Designing a nanobody against a Paracoccus DUF3775 protein

The surface this nanobody covers on its target, a DUF3775 domain-containing protein from Paracoccus, is a patch of helices and loops where aromatic side chains sit among many glutamates and a few arginines. All structures here are models, and all binding outcomes are predictions drawn from them.

Target sequence: MLHVTADKIAFVILLAREADSAHGNAARAELREFLDGLNADELAGLVAIMWVGRETFLPDELSEAFETAQAERGERPGDYLTAEPQLADFLEVGLAALGLSPEDEADRIQHPV

Starting nanobody: QVQLQESGGGLVQAGGSLRLSCAVSGSISSIIAQDWYRQAPGKQRELVASLNRYGSATYADSVKGRFTITRDNAKNTVYLQMNSLKPEDTAVYYCHALVTLSDPLGTTGTYWGQGTQVTVSS

This is the structural model for those sequences.
Amino acid sequence: MLHVTADKIAFVILLAREADSAHGNAARAELREFLDGLNADELAGLVAIMWVGRETFLPDELSEAFETAQAERGERPGDYLTAEPQLADFLEVGLAALGLSPEDEADRIQHPV
Amino acid sequence: QVQLQESGGGLVQAGGSLRLSCAVSGSISSIIAQDWYRQAPGKQRELVASLNRYGSATYADSVKGRFTITRDNAKNTVYLQMNSLKPEDTAVYYCHALVTLSDPLGTTGTYWGQGTQVTVSS
């Protein structure tokens, strides 16, 4: 269970990559605004996927990673995610390690059975 | 309260070596990951090395083969051995940890050290 939709994950990846460009100030501001609009479970879902991409947690530990992110009392999740300049890379690696892609998740969500 | 204390930074000539240390202290029940980040002047912070709770290490491509992260579990201390240093390695190096606290709720936290300067002269 990802706790965040594939279209939201894909949008975060897009914004994070644009934020690293030479003219990325607008994209960085938009990324922060988008993350500020997500609920706590969605933010914890993104953090968990990133931690799988970092190899902090194994792919079969995604539920534990999510619970760890929910139990966080230090840095706010949106600030934590925005401060990670490799966010896009870690999210992509995390999805790949889970055997998922933004396109495959969007297709599954779009056509629930 | 959790504290991360870095040491071992300094000035070194290109080709030289340094060993950074980071000790985690405070009321923790476990360490999930310990990492080293760095931030060069005018650049964004980047992950340099990470060590998970299974002892598996990952490295940035720019440091692979030159840097080694290890841990002394008895002391909750992580080390970064930096060999074949280059001027491009000049940065403030930050220790980072993801931990579970000793409280009854099982609270987790991410914590940063204050940073230690590494300067590599050509």

Numbering runs straight along each chain, without an antibody numbering scheme. Bare positions refer to the binder, and names such as W51 to the target. Each candidate is made from the best design so far, the parent sequence.

1. The first candidate changes R to H at position 53 in CDR2, plus G to K at 109 and T to Y at 110 in CDR3. The arginine forms salt bridges with E61 and E64, the glycine grazes E72, and the threonine contacts E72 and Y80. In this variant, the binder's predicted hold on the target is much weaker. The tyrosine lies against E72, E75 and Y80, but the lysine adds little and the histidine loses both salt bridges, a likely cost.

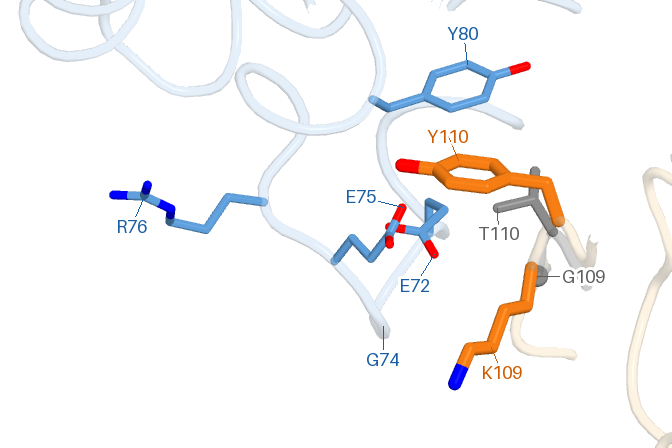
T to Y at 110 and G to K at 109 near the target's E72, E75 and Y80, with old side chains gray, new ones orange and target residues blue. Only one of the repeated predictions is pictured each time, with dashes for its possible hydrogen bonds; a bond that most other predictions lack is treated as absent in the text.

2. Next come S to V at position 50, L to W at 98 and T to S at 108. The serine brushes R54, the leucine rests on W51 and T68, and the threonine hydrogen-bonds to the backbone at T68 and A71 through R73. Given these changes, the binder will likely bind far worse. No reliable placement emerges, so contacts cannot explain why.

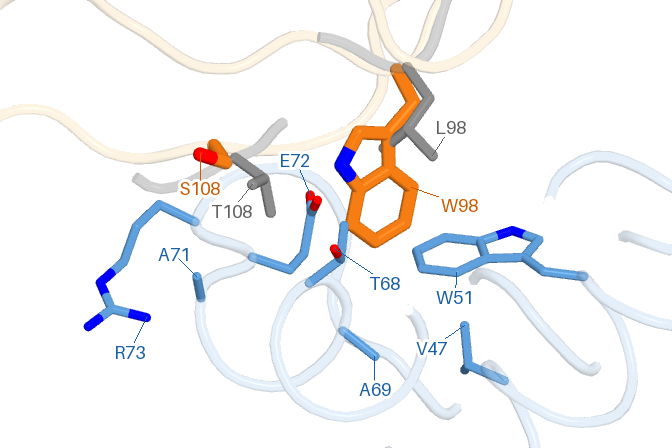
T to S at 108 and L to W at 98, overlaid on the parent's pose near W51, T68 and E72.

3. This candidate takes N to Q at position 52, R to H at 53 and L to F at 98. The asparagine hydrogen-bonds to the E55 backbone, the arginine pairs with E61 and E64, and the leucine meets W51 and T68. Against the parent sequence, the changes sharply lower predicted affinity. The binder's position becomes uncertain, perhaps because three contact points are disturbed together.

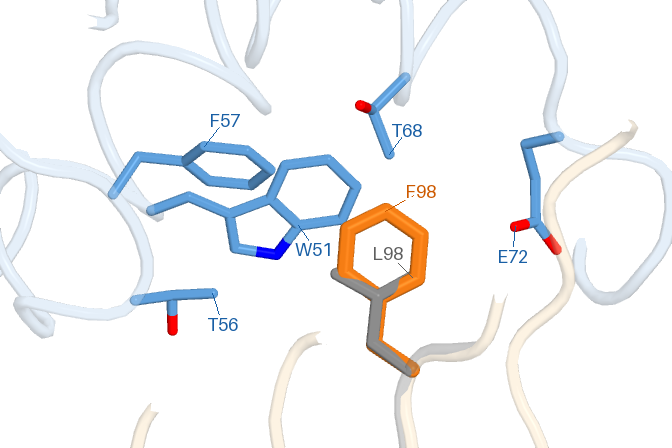
L to F at 98, overlaid on the parent's pose beside W51 and T68.

4. Here the only change is L to I at position 98, the CDR3 residue against W51 and T68. If it is made, the binder is expected to bind worse. Isoleucine keeps W51 but loses T68, and position 108 drops its hydrogen bond to the E72 backbone. Branching nearer the main chain may fit less well in this version of the loop.

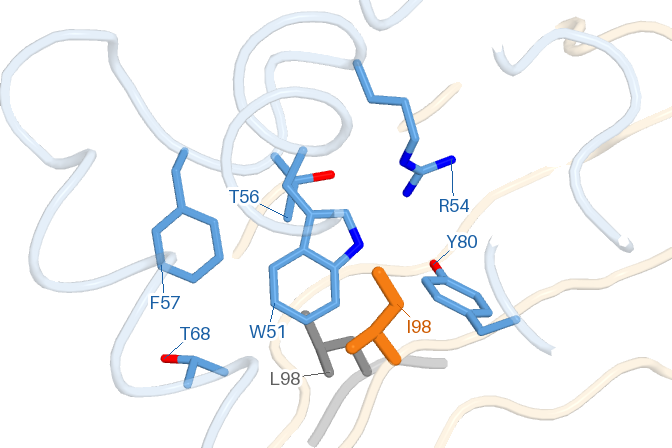
L to I at 98, with the target's W51, T68 and Y80.

5. The changes are D to N at position 35 in CDR1, R to L at 53 and T to M at 110. The aspartate pairs with R54, the arginine with E61 and E64, and the threonine contacts E72 and Y80. They leave a much weaker binder in the prediction, with no dependable pose. Removing charges that complement the target is a plausible cause.

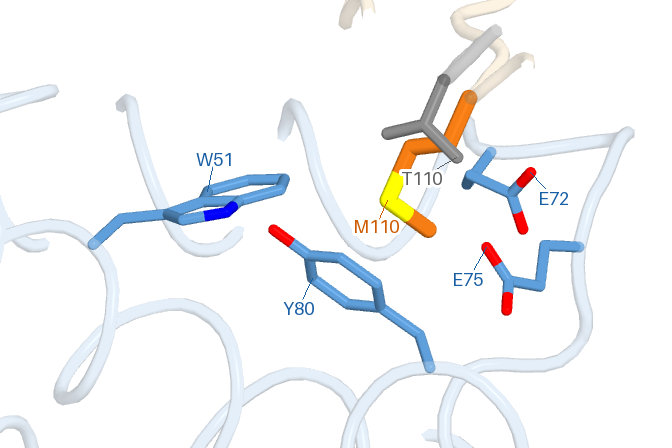
T to M at 110, near W51, E72 and Y80.

6. Now A to K at position 33 joins N to A at 52 and T to Y at 58. The alanine skims T56, the asparagine contacts E55 and T56, and the threonine leans on E55. The resulting complex is likely far looser than the parent's. The model settles on no clear arrangement, so crowding or a lost hydrogen bond remain guesses.

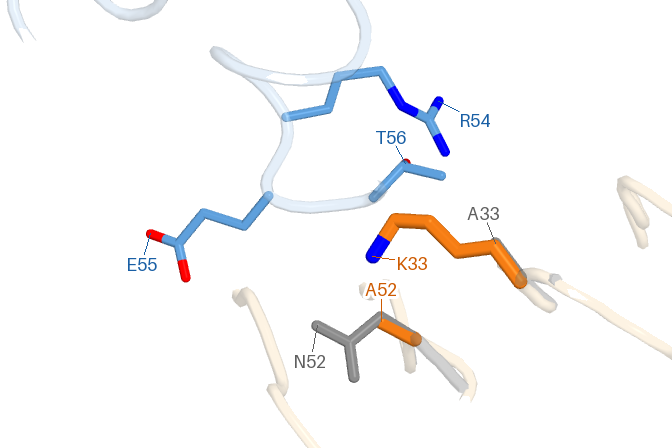
N to A at 52 and A to K at 33, overlaid on the parent's pose beside R54, E55 and T56.

7. This candidate has I to L at position 32, G to P at 106 and T to V at 108. The isoleucine sits against F57, the glycine grazes A71, and the threonine bonds to the backbone at T68 and A71 through R73. The modelled hold on the target is much weaker. Leucine only brushes F57, proline makes no lasting contact, and valine touches T68 and A71 without hydrogen bonds. Proline may bend CDR3 away from its backbone pairing.

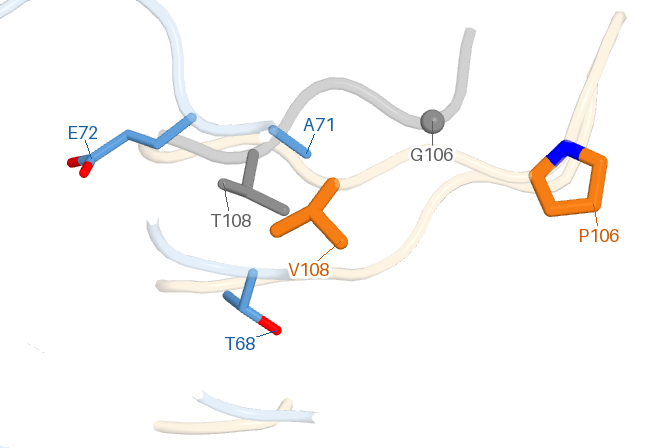
T to V at 108 and G to P at 106, beside T68, A71 and E72.

8. A single change, R to W at position 53, replaces the side chain that lies on F57 and pairs with E61 and E64. With it, the binder will likely bind far worse. Tryptophan makes only a glancing contact with E61. This isolates the arginine's value and suggests that the two glutamates need a long, positively charged partner.

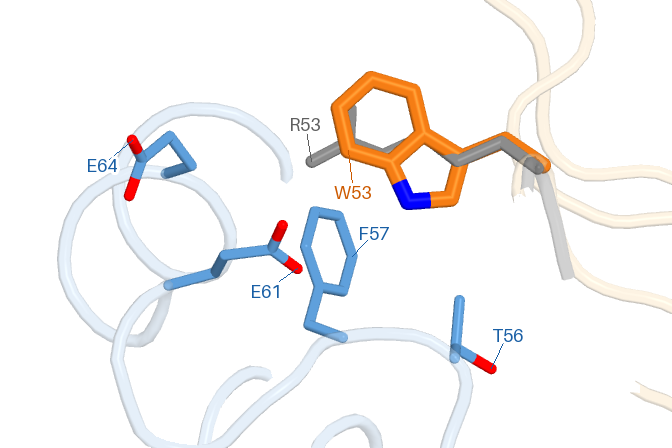
R to W at 53, with F57, E61 and E64.

9. The change is T to S at position 107, where the CDR3 threonine rests against R73. With the parent sequence as baseline, it raises predicted affinity. Serine touches the same arginine, so the contacts do not explain the gain. This candidate becomes the parent sequence.

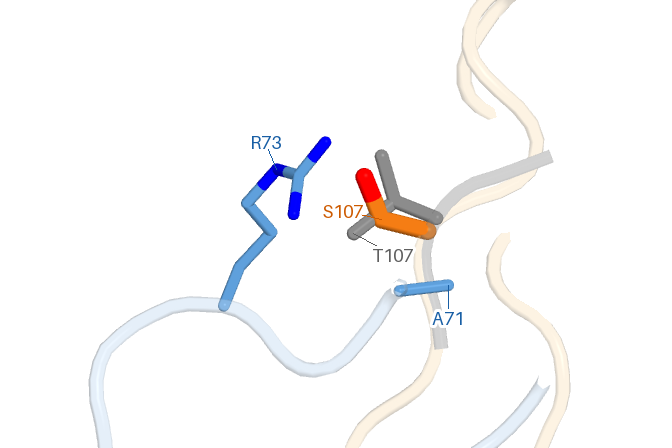
T to S at 107, near A71 and R73.

10. Next are D to S at position 35, Y to K at 54 and S to N at 107. The aspartate pairs with R54, the tyrosine covers L58 and hydrogen-bonds to E61, and the serine meets R73. If these are made, the binder is predicted to bind much worse. Lysine gains a salt bridge to E61 but gives up L58, serine 35 offers R54 only a hydrogen bond, and asparagine keeps R73. The new ion pair apparently cannot repay the losses.

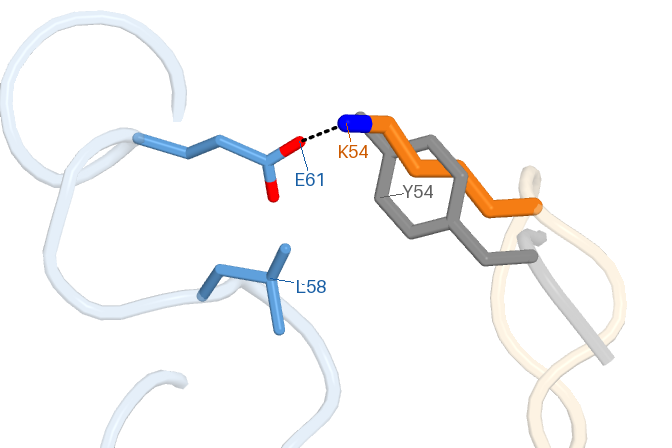
Y to K at 54, beside L58 and E61.

11. This candidate combines R to Q at position 53, S to Q at 107 and T to S at 108. The old residues contact F57, E61 and E64; R73; and T68 and A71 through R73, respectively. The combination leaves a weaker predicted binder. Glutamine 107 retains R73 and serine 108 keeps the backbone bonds, but glutamine 53 finds no stable partner, again pointing to the missing charge.

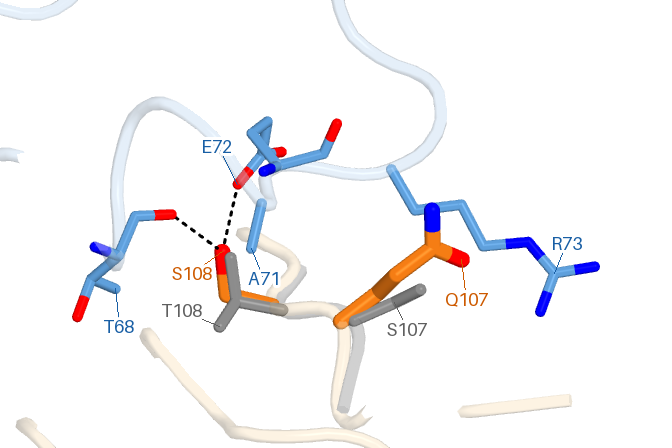
T to S at 108 and S to Q at 107, near T68, E72 and R73.

12. Within CDR3 come L to Y at position 98, S to Q at 107 and G to N at 109, replacing contacts with W51 and T68, with R73, and faintly with E72. This complex is likely much looser than the parent's. Tyrosine adds E72 and asparagine bonds to the R73 backbone, but the binder shifts, losing framework contacts with R54, P85 and Q86. The larger ring may push it out of place.

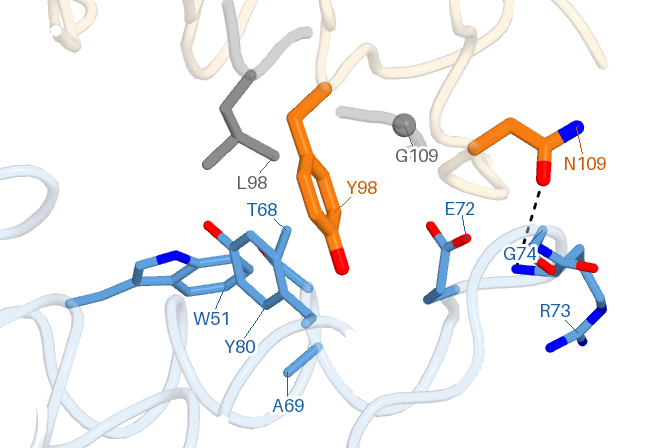
L to Y at 98 and G to N at 109, with W51, T68, E72 and R73.

13. Here we have S to T at position 56, S to T at 107 and T to V at 108. The serines brush E55 and rest on R73, while the threonine bonds to the backbone at T68 and A71 through R73. The variant's computed hold is weaker. Valine keeps the main-chain pairing but loses the bonds to T68 and E72, and position 98 slips off T68. Undoing the serine at 107 probably contributes too.

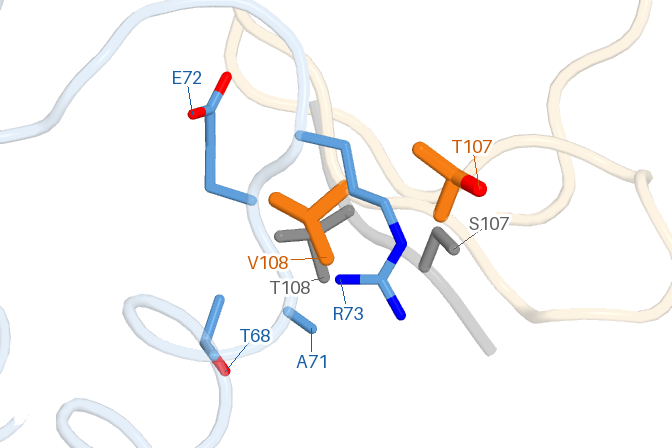
T to V at 108 and S to T at 107, beside T68, A71, E72 and R73.

14. The changes are I to N at position 32, R to H at 53 and T to H at 58. Isoleucine and arginine both lie on F57, the arginine also pairs with E61 and E64, and threonine touches E55. Given these, the binder will likely bind far worse. No trustworthy pose results, and losing the arginine could be reason enough.

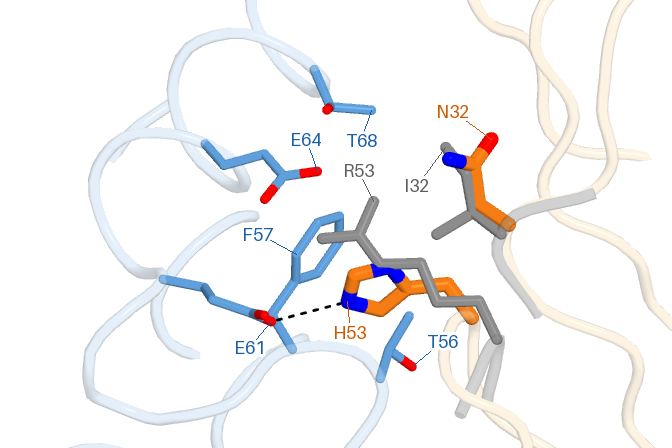
R to H at 53 and I to N at 32, near F57, E61 and E64.

15. Three neighbours change: T to W at position 108, G to Y at 109 and T to V at 110. In the parent sequence, 108 bonds to T68 and A71 through R73, 109 grazes E72, and 110 contacts E75 and Y80. Together the changes raise predicted affinity. Tryptophan reaches V47, W51, A69, E75 and Y80 and bonds to the backbone at T68, A69 and E75. Tyrosine lies on G74 and bonds to the R73 backbone, while valine holds E75 and Y80. Filling a largely hydrophobic pocket is the likely benefit, though no change is tested alone. All three carry forward.

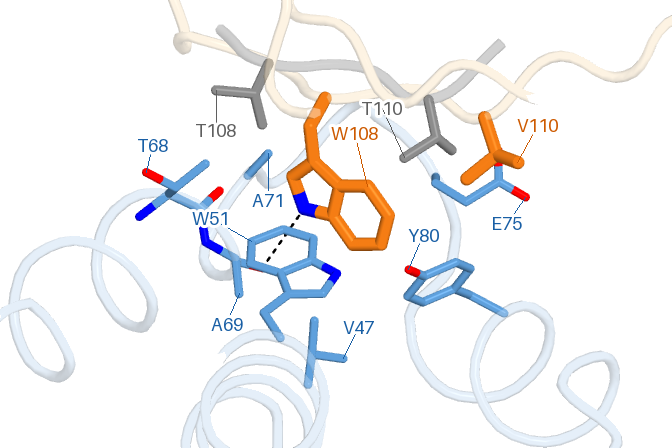
T to W at 108 and T to V at 110, among V47, W51, A69, E75 and Y80.

16. This candidate makes I to L at position 31, L to I at 98 and L to G at 105. Position 31 has no consistent contact, 98 now touches W51 and Y80, and 105 rests on R73. With these made, the binder is expected to bind better. Leucine 31 stays clear of the target, isoleucine keeps only W51, and glycine skims A71 and E72, but tryptophan 108 gains P77 and a backbone bond with R73 while losing the one to T68. The loop may be resettling around the tryptophan, which could explain why isoleucine, costly in candidate 4, is tolerated here. All three changes are kept.

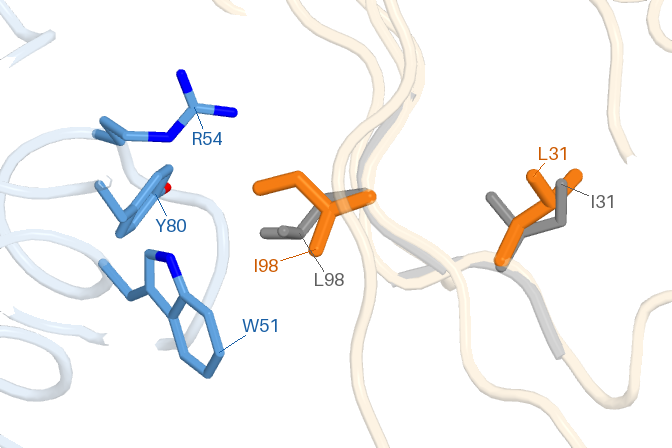
L to I at 98 and I to L at 31, with W51, R54 and Y80.

Candidate 16 is the best design overall, with a confidently modelled interface and much stronger predicted binding than the start.

Final nanobody: QVQLQESGGGLVQAGGSLRLSCAVSGSISSLIAQDWYRQAPGKQRELVASLNRYGSATYADSVKGRFTITRDNAKNTVYLQMNSLKPEDTAVYYCHAIVTLSDPGGSWYVYWGQGTQVTVSS

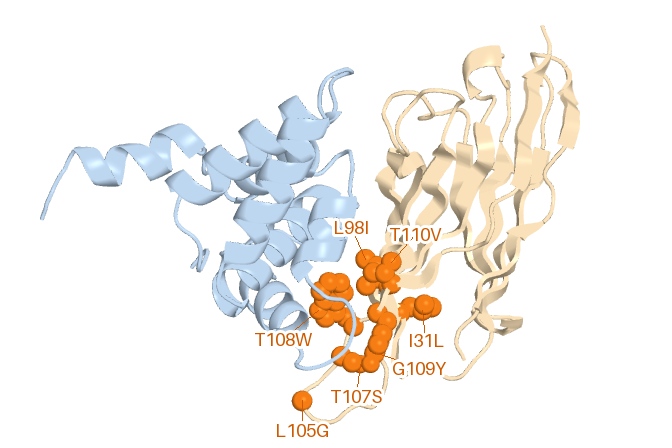
The final complex, with the target pale blue, the binder pale orange and side chains that differ from the start as orange spheres.

For this target, the predictions favor complementary charges at two sites: arginine at binder position 53 for E61 and E64 and, on less direct evidence, aspartate at 35 for R54. Around them, the best design retains isoleucine 32 on F57, asparagine 52 and threonine 58 at E55, tyrosine 54 on E61, and framework positions 37, 44 and 47 against R54, E84 through Q86, and F90.

In CDR3, they favor an aliphatic residue at 98 against W51, a small serine at 107, and tryptophan, tyrosine and valine together at 108 to 110. The tryptophan sits among V47, W51, A69, P77 and Y80, while the loop's backbone pairs with R73 and E75. The clearest thing to avoid is replacing arginine 53. Aromatic rings at 98 also look risky, though they appear only alongside other changes.